# Mutating a minibinder against flavodoxin

The target is a bacterial flavodoxin.

Target sequence: MKIGIIIHSHTGNTNLVAKKIREELEKRGHDVEFHRLKIAGGWHRGIREIRFESPPDAAACDALVLGSPVEGMALSPVMKTYLKNVGPLEGQRIALLVTQHFARPSLGGNRAVRQMEKICAGKGGEICASAIVNWTNKERELQIAEAVERLSGAFGD

Starting binder sequence: DEREEFFSYYIGRPDGAELFLDDVRERLADDAPSPAEREEALRVMRDLYDSAFEDPDYFLRAFFG

Predicted starting complex, target first:
Amino acid sequence: MKIGIIIHSHTGNTNLVAKKIREELEKRGHDVEFHRLKIAGGWHRGIREIRFESPPDAAACDALVLGSPVEGMALSPVMKTYLKNVGPLEGQRIALLVTQHFARPSLGGNRAVRQMEKICAGKGGEICASAIVNWTNKERELQIAEAVERLSGAFGD
Amino acid sequence: DEREEFFSYYIGRPDGAELFLDDVRERLADDAPSPAEREEALRVMRDLYDSAFEDPDYFLRAFFG
């Protein structure tokens, strides 16, 4: 199946995990497009209106993996803006990836997942799986492997 | 440098803590957190802010997950 991986990654943590998900999906025989969101003019603290440089068309794929960091205890405004601006997601199966610094999912990760679920479901998308990776976990490599397995298997293969 | 701009915007100001926490409140607003969830998030972010002068790299890593 054709799978789009669309991520925002500020520190590189989300990108690292998403690249591993891409590798596993390709091993499973999927056709994978990988997109890291690019902000026109670059990111800065005072940015009021996020515009994207050549943003990917989420509707062009059969399924989606959407990845974002937690930023300040919630979904990054970059991913939130992208998802608010996409068209209908009806027929799309969606897996969600969130990376955060803090160990407890109640410290941002759960909220970020919920925020993405709300936007995607409101546009008709089906949330099949989600995973949260915390970067201070001493067993981070195991946590990443478990997230990769869960999200790569989300589409029934 | 973009992260340096983020850091220096708050830390160099006498009202930096209040400004930072207001921005955190704004980020939480879309998902109407319970009062307890909001208080915990703000407490964690205030503690992070208070550590920033001694460990600015940690502040940025922790904030930008």

All structures and outcomes described here are computed predictions, and none has been checked by experiment.

## 1. E2V + P33A + E40T

This variant carries E2V + P33A + E40T, and its predicted affinity for the target is about the same as that of the parent sequence, meaning the best design so far.

In the binder's first helix, Val2 still rests against target Trp43 but gives up glutamate's hydrogen bond to that residue's backbone. Binder Thr40, in helix 3, loses the salt bridge to target Arg104 and only grazes Leu107. Loop position 33 stays marginal. These effects may be small or may cancel, and the parent sequence is kept.

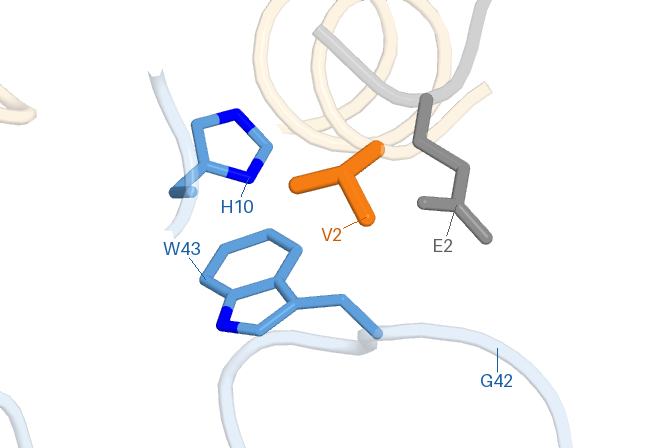
E2V near target His10, Gly42 and Trp43, with the old side chain in gray, the new one in orange and target residues in blue. In every panel, a dashed line is a polar contact in that particular model; the text counts only contacts that most of the models share.

## 2. R27L + F63Y

Relative to the parent sequence, R27L + F63Y seems to strongly disfavor complex formation in the model.

The variant has no reliable docked position, so only the old contacts can guide us. Binder Arg27, in helix 2, forms a salt bridge with target Glu71 and lies against Pro77. Binder Phe63, in helix 4, covers target Glu71 and Gly72. Leucine cannot supply the charge pairing, a plausible cost, but this variant cannot separate the two mutations. Both are dropped.

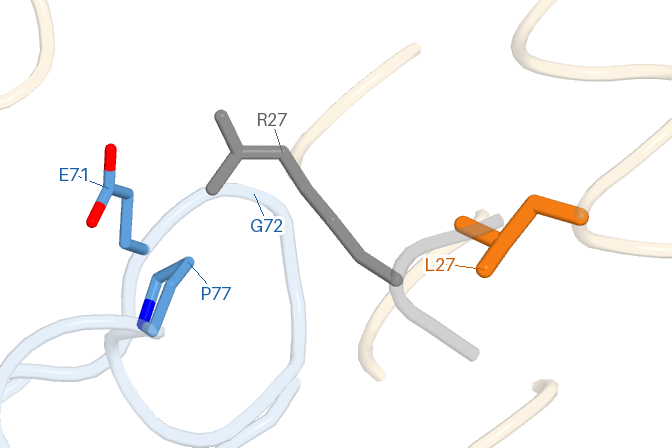
R27L beside target Glu71, Gly72 and Pro77, with the variant overlaid on the earlier design's pose.

## 3. A62Q

There is reason to expect that A62Q makes binding much weaker.

Binder Ala62, in helix 4, sits against target His101. With glutamine there, the model finds no convincing complex. The likely explanation is that this spot fits a methyl group but cannot take a longer, polar side chain. Alanine stays.

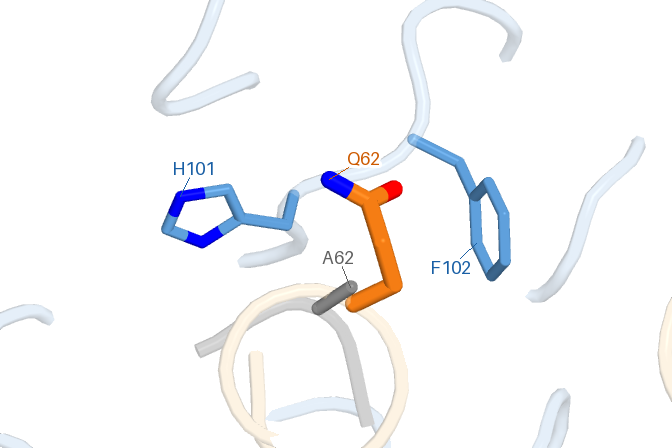
A62Q next to target His101 and Phe102.

## 4. A41R

The mutation here is A41R, and predicted affinity falls sharply.

Binder Ala41, in helix 3, packs against target Met73, and the arginine variant has no dependable pose. A long, charged side chain probably crowds this nonpolar contact, and burying its charge would also be costly. The parent sequence stands.

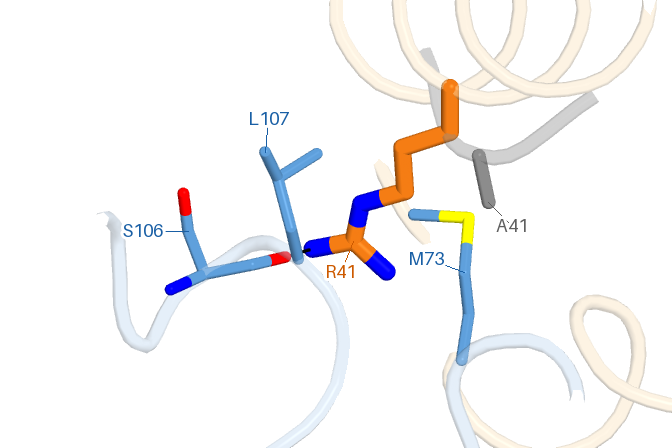
A41R near target Met73, Ser106 and Leu107.

## 5. F6L + E37M + E40A

Compared with the parent sequence, F6L + E37M + E40A is predicted to disfavor complex formation.

In helix 1, binder Phe6 touches both Trp43 and Arg45 of the target, whereas leucine reaches only Trp43. Binder Ala40 loses the salt bridge to target Arg104 and the packing on Leu107, and Met37 gives up a faint contact with target Arg111. The interface thins in several places, so no one mutation can be blamed. None is kept.

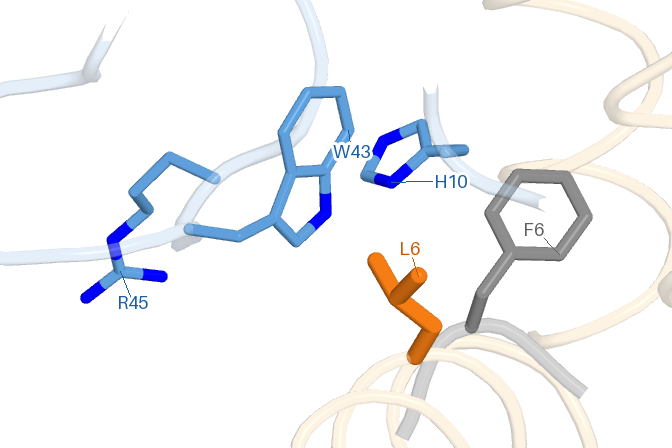
F6L with target His10, Trp43 and Arg45.

## 6. L19W

We can expect L19W to leave binding neither stronger nor weaker.

Binder position 19, in helix 2, makes no lasting contact with the target as either leucine or tryptophan. Binder Arg27 gains contacts with the target's Glu71 backbone and Gly72, without an overall benefit. A larger hydrophobic group seems to add little where it does not engage the target, and the parent sequence remains.

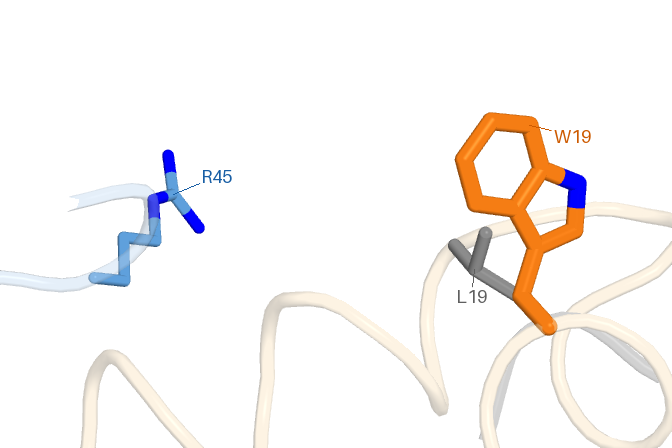
L19W in the vicinity of target Arg45.

## 7. D31F

This variant introduces D31F, and its modelled affinity worsens.

Binder Asp31, in the loop after helix 2, forms salt bridges with Arg111 and Arg114 on a target helix. Phenylalanine preserves the packing against target Arg111 and Gln115 but cannot pair with either charge. Since this is a lone mutation, it suggests that the negative charge is worth more here than added nonpolar surface. Aspartate is retained.

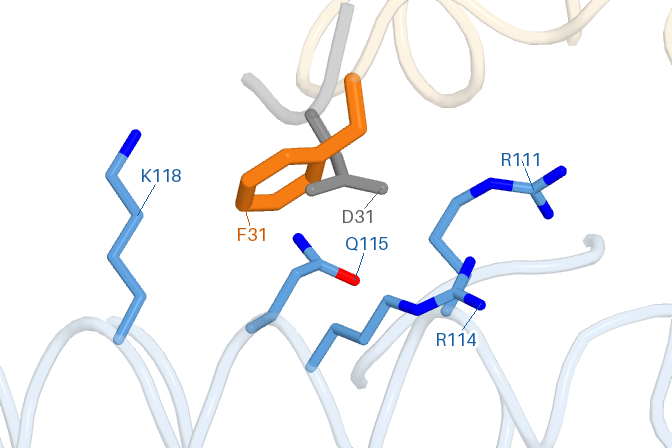
D31F facing target Arg111, Arg114, Gln115 and Lys118.

## 8. R27K + A41Y + F64N

In the prediction, R27K + A41Y + F64N disfavors complex formation relative to the parent sequence.

The resulting pose is too uncertain to read. Binder Lys27 keeps a positive charge, though with less reach than the arginine that pairs with target Glu71. Binder Tyr41 adds bulk by target Met73, as arginine did in variant 4. Asparagine removes the ring of binder Phe64, which packs against target His10, Trp43 and Glu71. Any of these could contribute, and all are discarded.

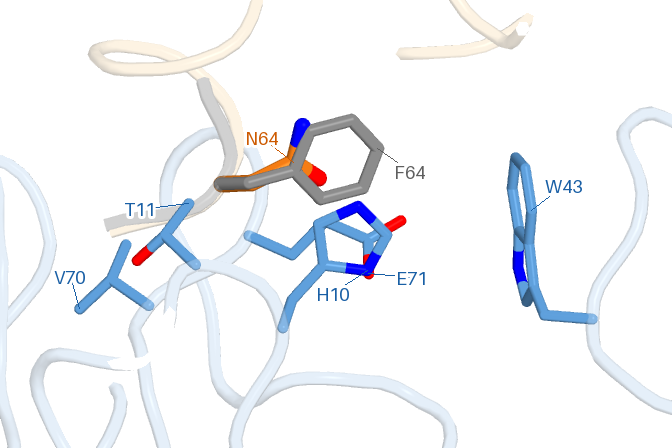
F64N among target His10, Thr11, Trp43, Val70 and Glu71.

## 9. L28F + V44E

Binding is expected to be weaker with L28F + V44E.

In helix 2, binder Phe28 keeps leucine's contacts with target Met73 and Arg111. In helix 3, binder Val44 lies against target Met73 and Phe102, while glutamate loses Phe102 and touches Leu107 instead. A charge on this hydrophobic patch is the likelier problem, although the larger ring at position 28 may also matter. The parent sequence is unchanged.

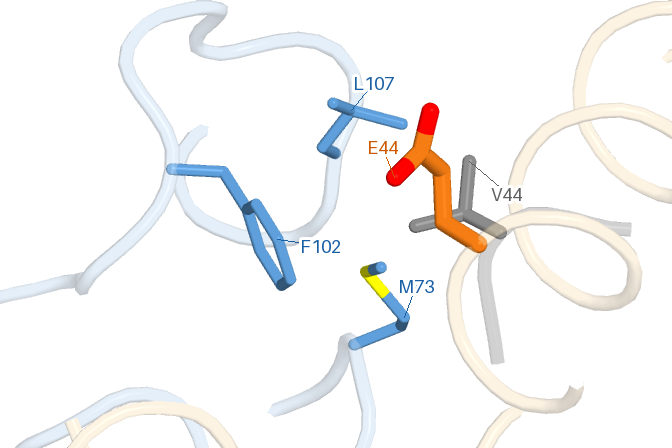
V44E against target Met73, Phe102 and Leu107.

## 10. Y9Q + V24S

With Y9Q + V24S, predicted affinity for the target declines.

Binder Gln9, in helix 1, still touches target Arg45, but without an aromatic face to lay against it. Binder position 24 has no persistent target contact before or after. Nearby, however, binder Arg27 loses its salt bridge to target Glu71 and binder Leu28 leaves target Met73. Serine may support helix 2 less well than valine, though that is only an inference. Neither mutation is adopted.

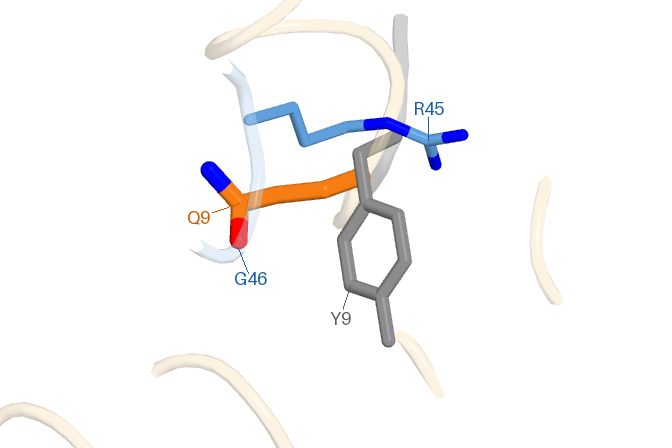
Y9Q beside target Arg45 and Gly46.

## 11. E2V

Relative to the parent sequence, E2V alone seems to favor complex formation in the model.

Binder Val2 again packs on target Trp43 without the old hydrogen bond. Binder Glu5 now touches target His44 and hydrogen-bonds to the Arg45 backbone, although other contacts lapse, including binder Phe6 on target Trp43. A small nonpolar group may suit the tryptophan better than a carboxylate does. The result also suggests that P33A, E40T or both offset this gain in variant 1. E2V enters the parent sequence.

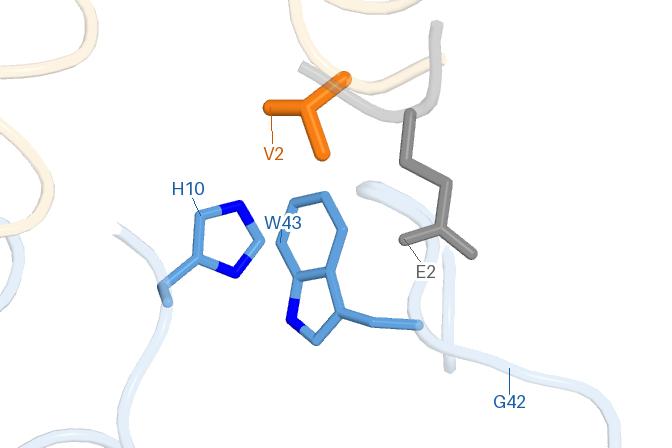
E2V alongside target His10, Gly42 and Trp43.

## 12. Y10N + V44S

There is reason to expect that Y10N + V44S weakens binding.

Binder Tyr10 packs against target Arg45, which asparagine scarcely reaches. Binder Ser44 loses target Phe102 and only brushes Met73 and Leu107. Binder Val2 also comes away from target Trp43. Both mutations trade packing surface for a smaller polar group. As in variant 9, a polar residue at position 44 accompanies a setback, though neither variant isolates it. Both mutations are set aside.

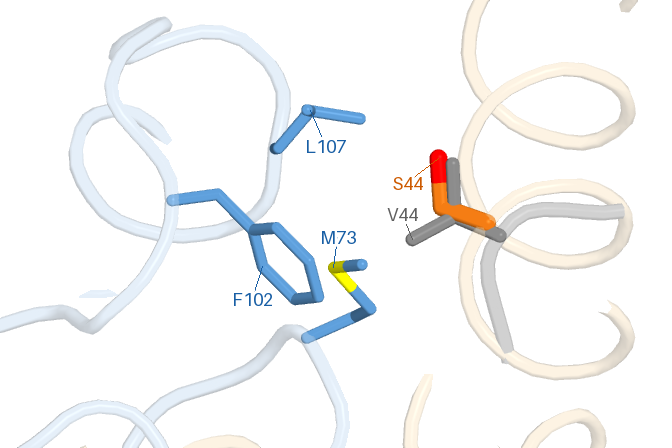
V44S near target Met73, Phe102 and Leu107.

## 13. D31Y + P33R

This variant combines D31Y + P33R, and its computed affinity drops steeply.

The model cannot place the binder with any certainty. Tyrosine removes binder Asp31's salt bridges to target Arg111 and Arg114, as phenylalanine did in variant 7. Replacing binder Pro33 with arginine also puts a positive charge near target Arg111. Lost attraction plus new repulsion could explain the larger decline. The parent sequence is kept.

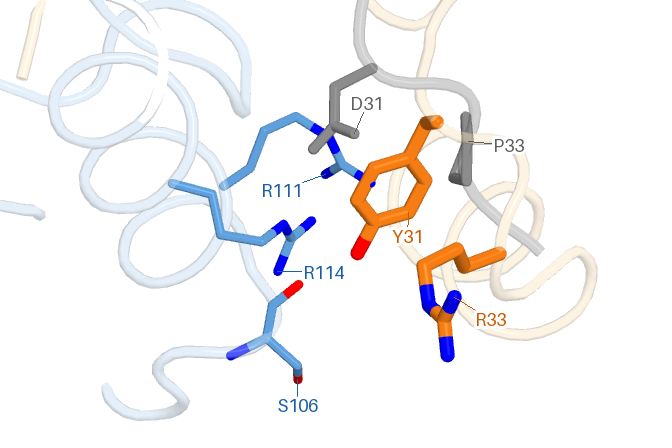
D31Y + P33R near target Ser106, Arg111 and Arg114, with the variant overlaid on the earlier design's pose.

## 14. E5P + F63Y

Against the parent sequence, E5P + F63Y is predicted to favor complex formation.

Binder Tyr63 keeps the backbone hydrogen bond and packing with target Gly72, and it also lies against Glu71. Binder Pro5 gives up glutamate's contacts with target His44 and Arg45, and binder Phe64 loses target Trp43. With these losses, the contacts do not clearly explain the gain. Tyrosine is tolerated here, which points toward R27L as the liability in variant 2, though the background differs. Both mutations are carried forward.

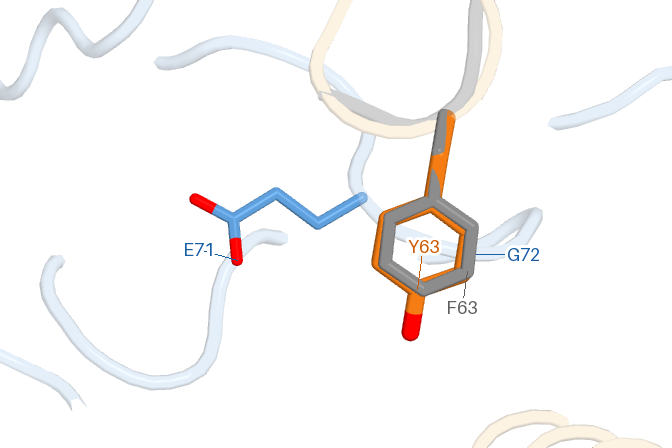
F63Y against target Glu71 and Gly72.

## 15. F7Y + E37G + P56K

We can expect F7Y + E37G + P56K to make binding stronger.

None of the new residues, in binder helices 1, 3 and 4 respectively, holds a contact with the target, and the old Glu37 only grazed target Ser106 and Arg111. The gains appear elsewhere, as binder Pro5, Tyr9 and Tyr10 all settle against target Trp43. The mutations may act indirectly by adjusting how helix 1 sits, but their individual roles are unresolved. All three join the parent sequence.

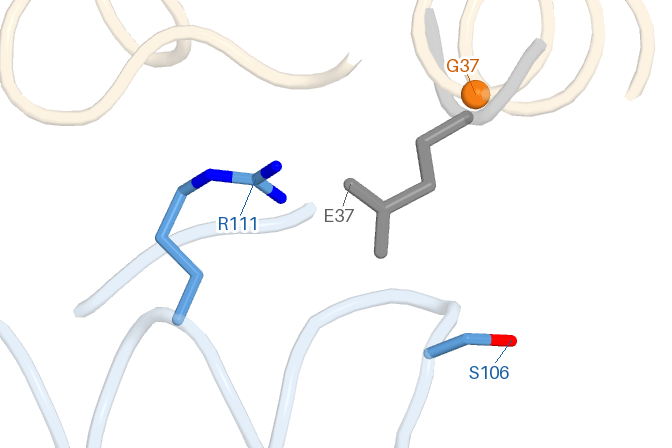
E37G near target Ser106 and Arg111.

## 16. A32P + R61D

This variant adds A32P + R61D, and predicted affinity improves.

Binder Pro32, like alanine, is only just in reach of target Arg111. In helix 4, binder Asp61 keeps a faint contact with target Thr11 and loses one with His101. Binder Arg27 gains packing on target Gly72, while binder Gly65 loses a backbone hydrogen bond to target Val70. These shifts explain little. Proline may stiffen the loop, and the charge reversal may suit the target's arginine-rich surface. Both mutations are kept.

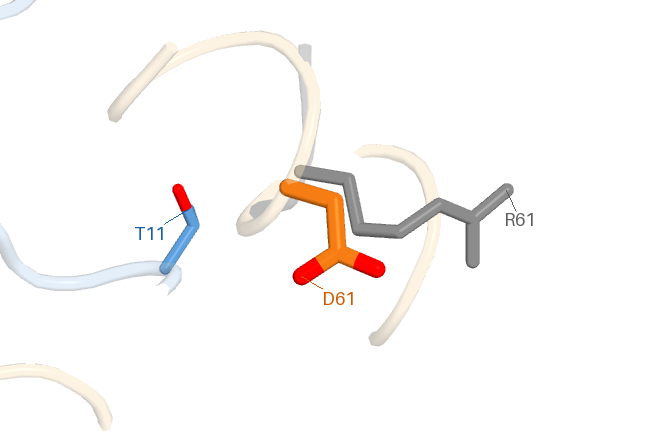
R61D near target Thr11.

## The final design

Variant 16 is the best design overall, with a confidently modelled interface and much stronger predicted binding than the start. It carries E2V + E5P + F7Y + A32P + E37G + P56K + R61D + F63Y.

Final binder sequence: DVREPFYSYYIGRPDGAELFLDDVRERLADDPPSPAGREEALRVMRDLYDSAFEDKDYFLDAYFG

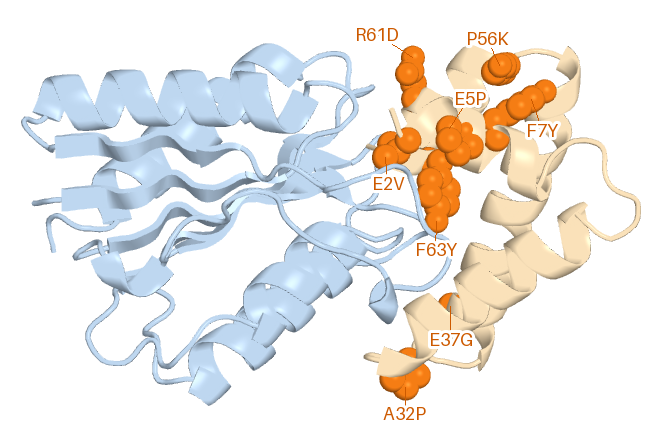
The final complex, with the target in pale blue, the binder in pale orange and side chains that differ from the start as orange spheres.

## What the predictions favor for this target

The predictions favor nonpolar and aromatic side chains around target Trp43, supplied by binder Val2, Pro5, Phe6, Tyr9 and Tyr10. Target Met73 and Phe102 are best met by a hydrophobic helix face, with a small Ala41 beside Val44 and Met45. At the binder's C-terminal end, Tyr58 and a compact Ala62 meet target His101, aromatic residues at 63 and 64 cover target Glu71, and the Gly65 backbone hydrogen-bonds to target Asn13 and Thr99.

Around these patches, the modelled interface pairs binder acids with target bases: Asp23 with Arg45, Asp30 with Lys80, Asp31 with Arg114 and Glu40 with Arg104. Of these, only Asp31 is tested alone. Binder Arg27 also appears worth keeping beside target Glu71.

The clearest things to avoid are long polar or charged side chains at binder positions 41 and 62, and an aromatic ring in place of Asp31. Evidence from combined mutations also argues against polar residues at 44, leucine at 27, a positive charge at 33, and removing the rings at 6, 9, 10 or 64.